Q: The target is a HutD-family protein from Kocuria, with this sequence: MPVTRAGGRTVRRIAAGPDGAWLLSLLDLERPGTLPAAAGAERVLTVVDGELLVLGTGGREQALERHRPFRGPADEPVDVALPTGPVRALEVLAPREAVRAHVVVLELSPKRPHPVFADQLAVLLSGRAVLTAGGAAEQSTETAPGETTARTTGRTTEDVGVLDTVRGGEPDAPELTGRGFLAVVSLDPPVQD

The starting design is a 91-residue minibinder: NFYASLEDMDGDDSLTAPIATNYQIFSADMEVDDSEEDEELQRELRIRFYELYRDIQKAVREEDEEKLKEAIKALREFVKENPGKVKFTIN

Predicted complex (target, then binder):
């Protein structure tokens, strides 16, 4: 039944929340088709490669341009049209009772760090980035000689590649610098009863 | 491109509507301070700025105009207390 979706659509899971509270996937959409329903969920789609994706539901159309996220219900199958050819899209699926996801795409700066907070995660969409861990706001009082390297100036760095995921934190939010585009996924509390 | 500066909005709520209307192209950043002094303070100000910016983003996506007004007011106060530290771009 749903497994025939491999025909023109390839799904790669990038990350998931605890107990399926949200699912982050990369979709390769090579031919027109449908996205399967996920009853009780919302879907946030963001084109990350290619130019244009057109979604059809209930006689309505929604055009998605690269880096412009769109949130909609996932209760029914969604038609996919590809007027400019294949696209790659980032998909967040979340049950309404679990979280409400939002996506913002921003351009990184090599000079202005951008923090990722505890209710967020980030995905590098293109380019190169460096993650700096906050680390040293509360320095350890216990220290052997030489352990200064563990927590002294407090800053560790790590390269971040395309499609790597950064989980946020507080109060020591990790920060990203670099060039390219970053998707920041905010995972808000569910909206209503 | 559309541009707005919170330093120019003292006592004026006129920017609330443009932010709500242009949310996806609105951006703001802290200015880079190459001074060697007090990197801990710079980090604290940067984190506080982005927390306030996140509050604006939440208010916009919740479509809560009163919450948006309060969030913008908080950012305005931060900018007044930290002159020259914030740069805005709306594209």
């Amino acid at each position: 039944m749903p497994v025939t979706r491999a025909g023109g659509r390839t799904v790669r899971r990038i990350a998931a929340g605890p107990d399926g509270a949200w699912l982050l996937s990369l979709l390769d959409l090579e031919r027109p088709g449908t996205l399967p329903a996920a009853a009780g969920a919302e879907r946030v789609l963001t084109v990350v490669d290619g130019e244009l994706l057109v979604l059809g539901t209930g006689g309505r159309e929604q055009a998605l341009e690269r880096h412009r996220p769109f949130r909609g219900p996932a209760d029914e199958p969604v038609d996919v049209a590809l007027p400019t050819g294949p696209v790659r899209a980032l998909e967040v699926l979340a049950p309404r009772e679990a979280v409400r996801a939002h996506v913002v795409v921003l351009e990184l700066s090599p000079k202005r760090p951008h923090p990722v907070f505890a209710d967020q995660l980030a995905v590098l969409l293109s380019g190169r980035a460096v993650l700096t861990a906050g680390g040293a706001a509360e320095q350890s009082t216990e220290t052997a000689p030489g352990e200064t390297t563990a927590r002294t100036t407090g800053r560790t760095t790590e390269d971040v590649g395309v499609l790597d995921t950064v989980r946020g934190g507080e109060p020591d939010a990790p920060e990203l610098t670099g060039r390219g585009f970053l998707a920041v996924v905010s995972l808000d509390p569910p909206v209503q009863d | 491109n559309f541009y707005a500066s919170l330093e120019d909005m003292d006592g004026d709520d006129s920017l609330t509507a443009p932010i709500a209307t242009n949310y996806q192209i609105f951006s703001a950043d802290m200015e880079v301070d190459d001074s060697e002094e007090d990197e801990e303070l710079q980090r604290e100000l940067r984190i506080r700025f982005y927390e306030l910016y996140r509050d604006i983003q939440k208010a916009v996506r919740e479509e809560d105009e009163e919450k948006l007004k309060e969030a913008i007011k908080a950012l305005r106060e931060f900018v007044k207390e930290n002159p020259g530290k914030v740069k805005f771009t709306i594209n």

How does it sit on the target?

A: All structures and binding outcomes here are computed, so experiments might show otherwise. The binder rests mainly on its second helix, with Ile47, Tyr50, Glu51 and Arg54 against the target loop carrying His114, Pro115 and Phe117.

Salt bridges surround this patch. Binder Arg43 and Arg46 pair with target Glu175, Arg54 and Lys58 with target Asp119, and Arg61 with target Asp188. The binder's first strand reaches target Arg112.

Q: What do leucine in place of Arg61 and lysine in place of Glu65 do to the binder's affinity?

A: They raise predicted affinity. On the second helix, Leu61 gives up the salt bridge to target Asp188 but still touches target His102. Binder Lys58 now lies against both, and Gln57 meets target Val104. Lys65, on the third helix, makes no lasting contact, so leucine seems the likelier cause, though the pair is not separated. This candidate becomes the template, the design on which further replacements are made.

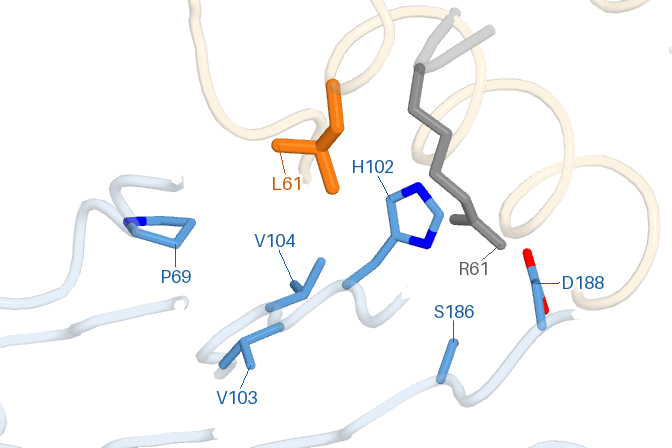
Leucine in place of Arg61, with the old side chain gray, the new one orange, and target residues including His102, Val104 and Asp188 blue. These views use one predicted model apiece and draw its polar contacts as dashes; some don't hold up in repeat predictions, and the text doesn't count them.

Q: Does tryptophan in place of Met30 tend to improve or spoil binding?

A: It tends to spoil predicted binding. Either side chain at this first-strand position only grazes target Arg112, and neighbouring binder Asp29 gains packing there. The contacts do not explain the decline, and the template keeps methionine.

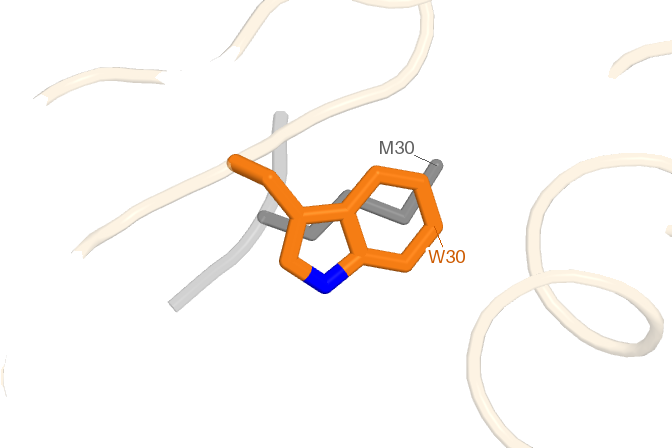
Tryptophan in place of Met30, with no target residue near enough to draw.

Q: Would you expect glutamate in place of both Ser5 and Ile47 to destabilise the complex?

A: Yes, severe destabilisation is predicted, and the binder cannot be placed reliably. In the template, Ser5 lies in a loop without a steady target partner, while Ile47 rests on target Pro115 and Phe117. A charge against those nonpolar rings is the likelier problem, but Glu5 may contribute.

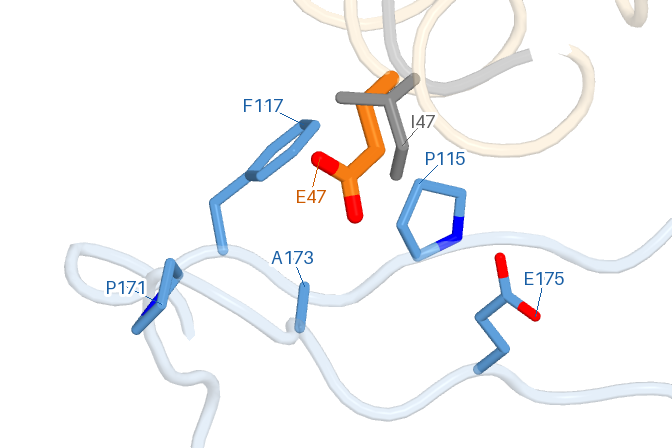
Glutamate in place of Ile47, near target Pro115, Phe117 and Glu175.

Q: Does serine in place of Gly11 improve affinity?

A: No, predicted affinity is about steady. Neither residue at this loop position holds any contact with the target, which probably explains the indifference. Glycine stays.

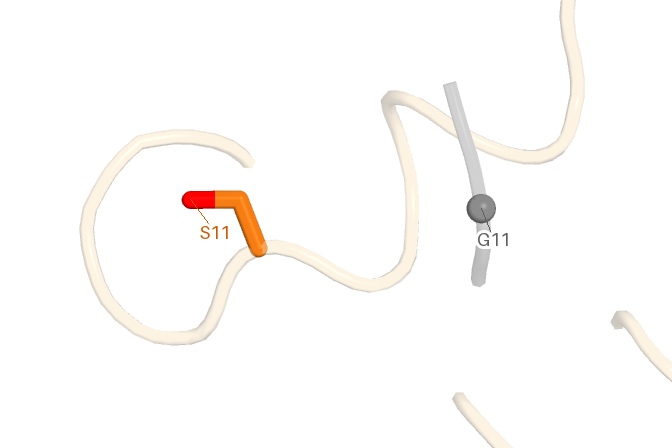
Serine in place of Gly11, with the old binder overlaid on the new pose and no target residue close enough to show.

Q: What would you anticipate from arginine in place of Tyr50?

A: A steep decline in modelled binding, with no dependable pose. Tyr50 lies mid-interface against target His114, Pro115 and Phe117. Its flat ring presumably fits that ring-rich surface in a way a flexible, charged arginine cannot.

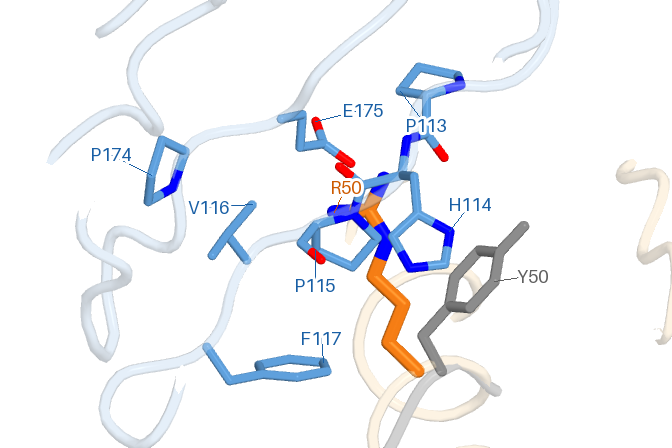
Arginine in place of Tyr50, overlaid on the earlier pose beside target His114, Pro115 and Phe117.

Q: Explain what phenylalanine in place of Arg46, tyrosine in place of Glu51 and histidine in place of Lys58 do to binding.

A: Together they impair predicted binding. Phe46 touches target Arg112 and Pro113 but loses the salt bridge to target Glu175. Tyr51 stays against target Phe117 and adds hydrogen bonds to the target backbone at Pro171 and Ala173. His58 trades salt bridges with target Asp119 and Asp188 for a hydrogen bond to Asp119.

The pose also shifts, taking binder Tyr50 off target Phe117. The new contacts apparently cannot repay these losses, though no single replacement can be blamed.

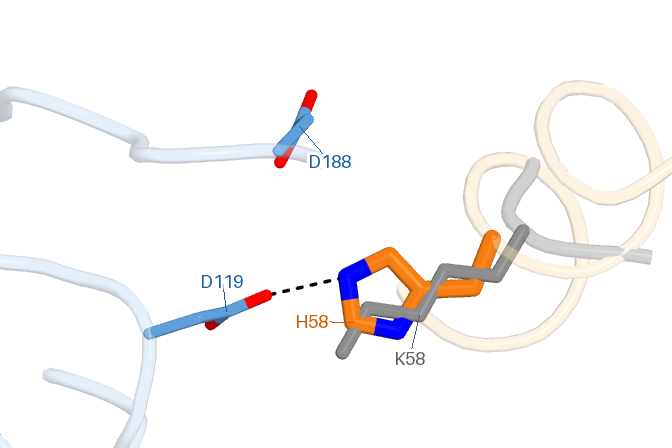
Histidine in place of Lys58, near target Asp119 and Asp188, with the old binder overlaid on the new pose.

Q: What do glutamate in place of Asp29, tyrosine in place of Arg43 and histidine in place of Leu61 do to affinity?

A: They reduce computed affinity. Glu29 preserves the salt bridge to target Arg112. Tyr43 merely leans on target Glu175, whereas arginine pairs with its charge and hydrogen-bonds to the backbone of target Ala173. His61 leaves target His102 for Pro69 and Val103, bonding to the latter's backbone. Losing Arg43 is a plausible cost, but its effect is mixed with the others. The template is unchanged.

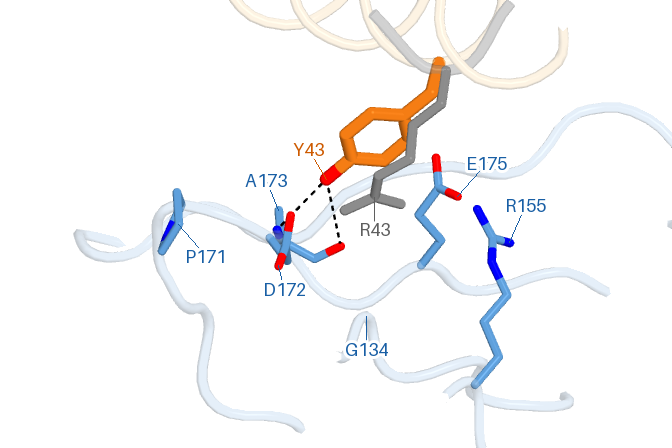
Tyrosine in place of Arg43, near target Arg155, Ala173 and Glu175.

Q: Does tyrosine in place of Arg54 tend to improve or spoil binding?

A: It improves predicted binding greatly. Arg54 touches target Phe117 and pairs with target Asp119. Tyrosine gives up that salt bridge but nestles among target Val104, His114, Phe117, Gln120 and Val184, and hydrogen-bonds to His114. This partly nonpolar site seems to favor a ring with a polar tip.

Binder Tyr53 also gains contact with target Val104, and Leu61 with target Pro69 and Arg71. This candidate becomes the template.

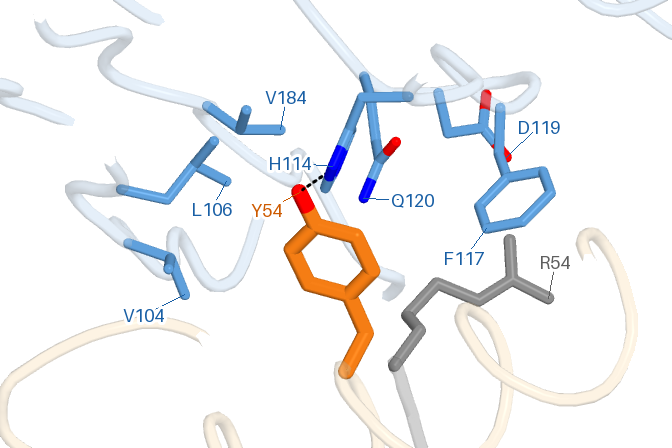
Tyrosine in place of Arg54, among target Val104, His114, Phe117, Gln120 and Val184.

Q: Would you expect arginine in place of Leu61 to destabilise the complex?

A: Yes, the modelled complex is greatly destabilised and its arrangement becomes uncertain. Leu61 sits against target Pro69, Arg71 and His102. The starting design accommodates arginine here, so context seems to matter: with Tyr54 present, position 61 may bring a positive charge too near target Arg71.

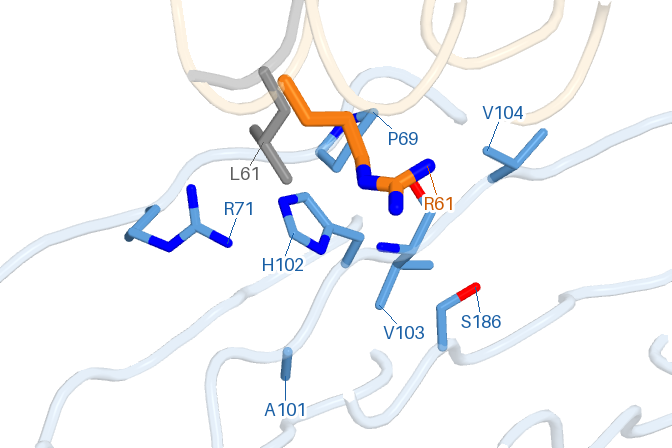
Arginine in place of Leu61, overlaid on the earlier pose beside target Pro69, Arg71 and His102.

Q: Does lysine in place of Tyr54 improve affinity?

A: No, predicted affinity drops sharply. Like the earlier arginine, lysine touches target Phe117 and pairs with target Asp119, but lacks tyrosine's wider packing and hydrogen bond. The pose shifts, and the contacts recently gained by binder Tyr53 and Leu61 disappear. Filling this site appears to be worth more than the salt bridge.

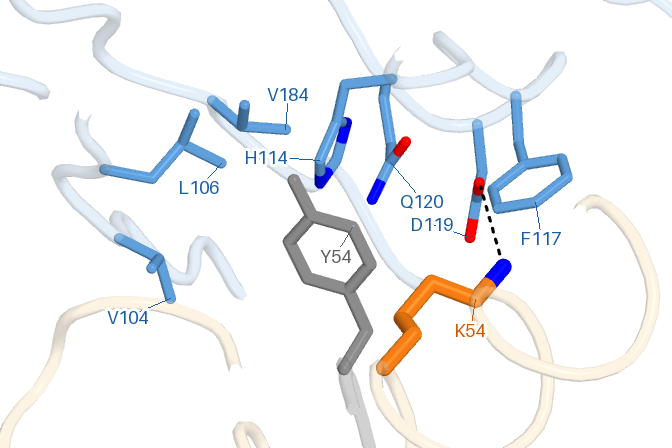
Lysine in place of Tyr54, near target His114, Phe117 and Asp119.

Q: What would you anticipate from glutamate in place of Arg43?

A: A large predicted decline, with no trustworthy placement of the binder. Although close to positive target Arg155, Arg43 pairs with target Glu175 and bonds to the backbone of target Ala173. Reversing its charge probably turns attraction to this acidic stretch into repulsion.

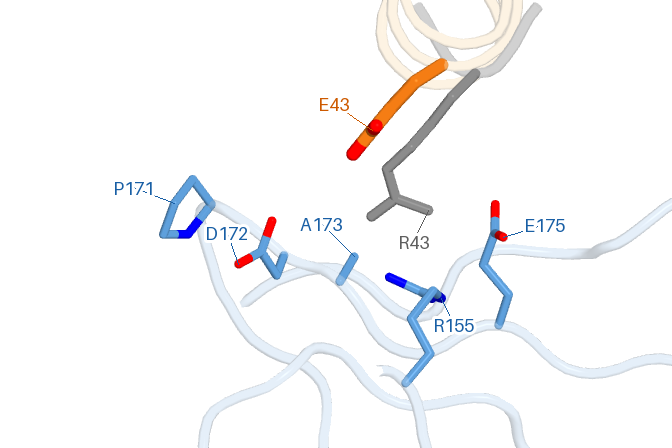
Glutamate in place of Arg43, overlaid on the earlier pose beside target Arg155, Asp172 and Glu175.

Q: Explain what aspartate in place of Tyr23 and isoleucine in place of both Val32 and Phe88 do to binding.

A: They enhance predicted binding. In a binder loop, Asp23 just brushes target Arg68, whereas tyrosine has no steady partner. Strand positions 32 and 88 make no lasting target contact before or after. Elsewhere, binder Arg43 gains a salt bridge to target Asp172. The benefit may be indirect, and the contacts do not assign it to any one replacement. All three enter the template.

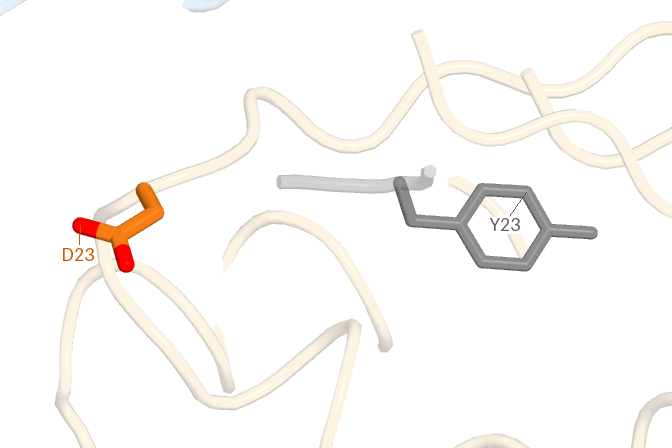
Aspartate in place of Tyr23, with the old binder overlaid on the new pose and no target residue within drawing range.

Q: What do leucine in place of Ile47 and aspartate in place of Glu62 do to affinity?

A: They leave computed affinity about the same. Leu47 keeps target Phe117 and adds Pro115. Asp62, like glutamate, pairs with target Arg71 and Arg100 and hydrogen-bonds to target His102. Binder Arg43 loses its bridge to target Asp172. Both replacements conserve the chemistry, which probably explains the tolerance, and neither is carried forward.

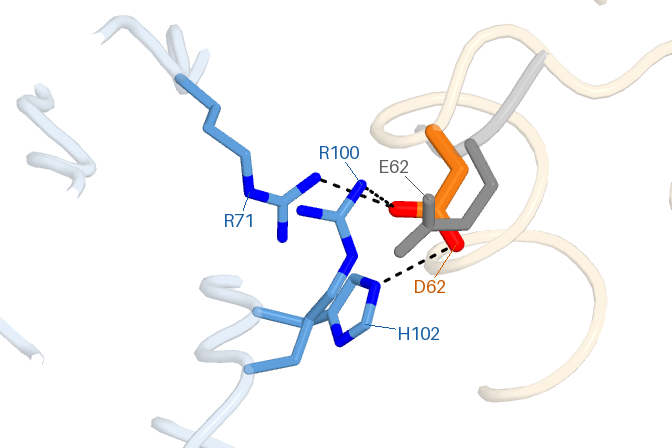
Aspartate in place of Glu62, near target Arg71, Arg100 and His102.

Q: Does glutamate in place of Lys58 tend to improve or spoil binding?

A: It tends to spoil modelled binding. Glutamate still touches target His102, but loses lysine's salt bridges to target Asp119 and Asp188 and sets a negative charge beside Asp188. That mismatch apparently outweighs a new salt bridge between binder Asp23 and target Arg68.

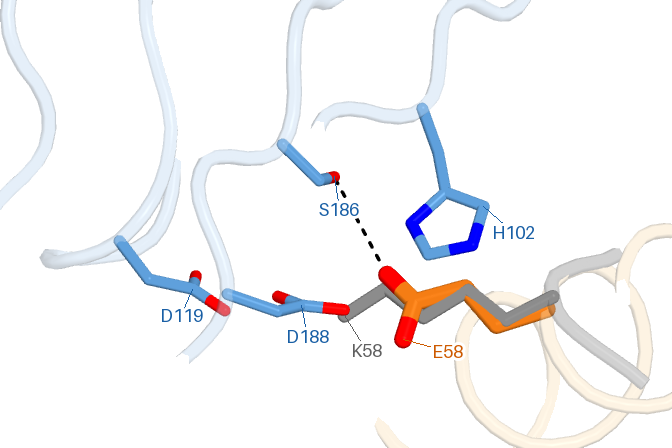
Glutamate in place of Lys58, near target His102, Asp119 and Asp188.

Q: Would you expect glutamine in place of Tyr53 and asparagine in place of Glu62 to destabilise the complex?

A: Yes, it is predicted to be less stable. Gln53 loses tyrosine's hold on target Val104. Neutral Asn62 hydrogen-bonds to target Arg100 but cannot reproduce the salt bridges to it and target Arg71. Binder Ile25 and Gln57 also come away from target Arg68 and Val104, respectively. Either replacement could be responsible, and neither is kept.

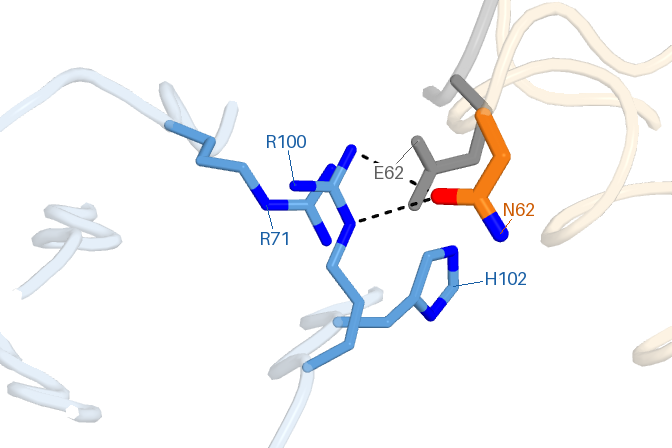
Asparagine in place of Glu62, near target Arg71, Arg100 and His102.

Q: Do glutamate in place of Ile47, arginine in place of Tyr50 and glutamate in place of Tyr54 improve affinity?

A: No, predicted affinity falls steeply, and no reliable pose emerges. All three template residues press on target Phe117, and the tyrosines also meet target His114. Charging them probably dismantles the nonpolar centre of the interface, consistent with earlier candidates at these positions.

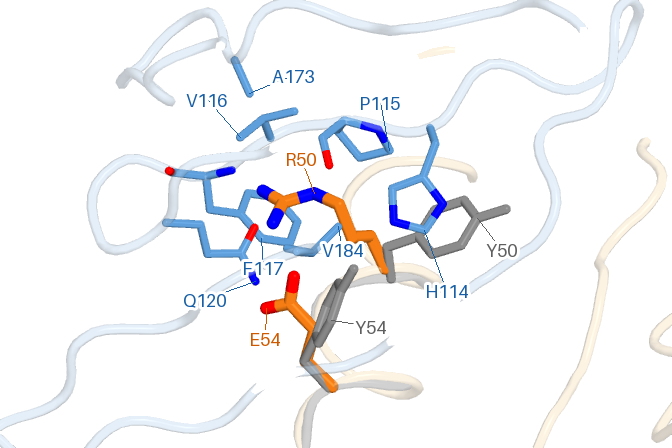
Glutamate in place of Tyr54 and arginine in place of Tyr50, overlaid on the earlier pose beside target His114, Pro115, Phe117 and Val184.

Q: Which design comes out best overall?

A: The template carrying Asp23, Ile32, Tyr54, Leu61, Lys65 and Ile88, with this sequence: NFYASLEDMDGDDSLTAPIATNDQIFSADMEIDDSEEDEELQRELRIRFYELYYDIQKAVLEEDKEKLKEAIKALREFVKENPGKVKITIN

Its predicted binding is far better than the starting design's, and its interface is modelled with confidence.

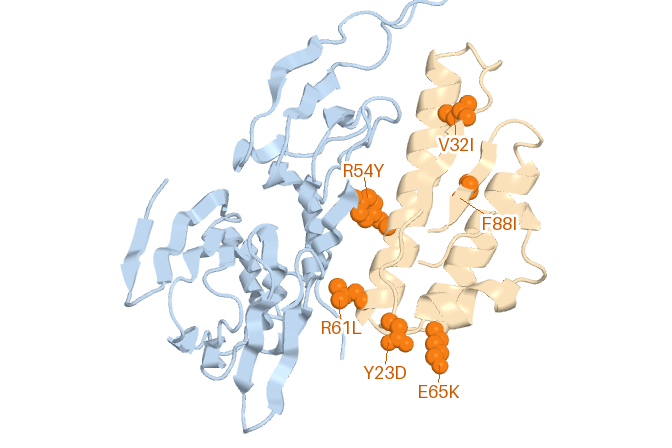
The whole final complex, with the target pale blue, the binder pale orange, and side chains that differ from the start as orange spheres.

Q: What does this target want from a binder?

A: The predictions favor a helix with an uncharged centre against target His114, Pro115 and Phe117. That means tyrosines at binder positions 50 and 54, with isoleucine or leucine at 47. Leu61 beside target His102 is also favored, as, less certainly, is Tyr53 against target Val104.

Around that centre, they favor complementary charges: binder Arg43 and probably Arg46 toward target Glu175, Lys58 toward target Asp119 and Asp188, and an acidic residue at 62 toward target Arg71 and Arg100. They disfavor charging the central positions, reversing the charge at 43 or 58, and restoring arginine at 61 once Tyr54 is present.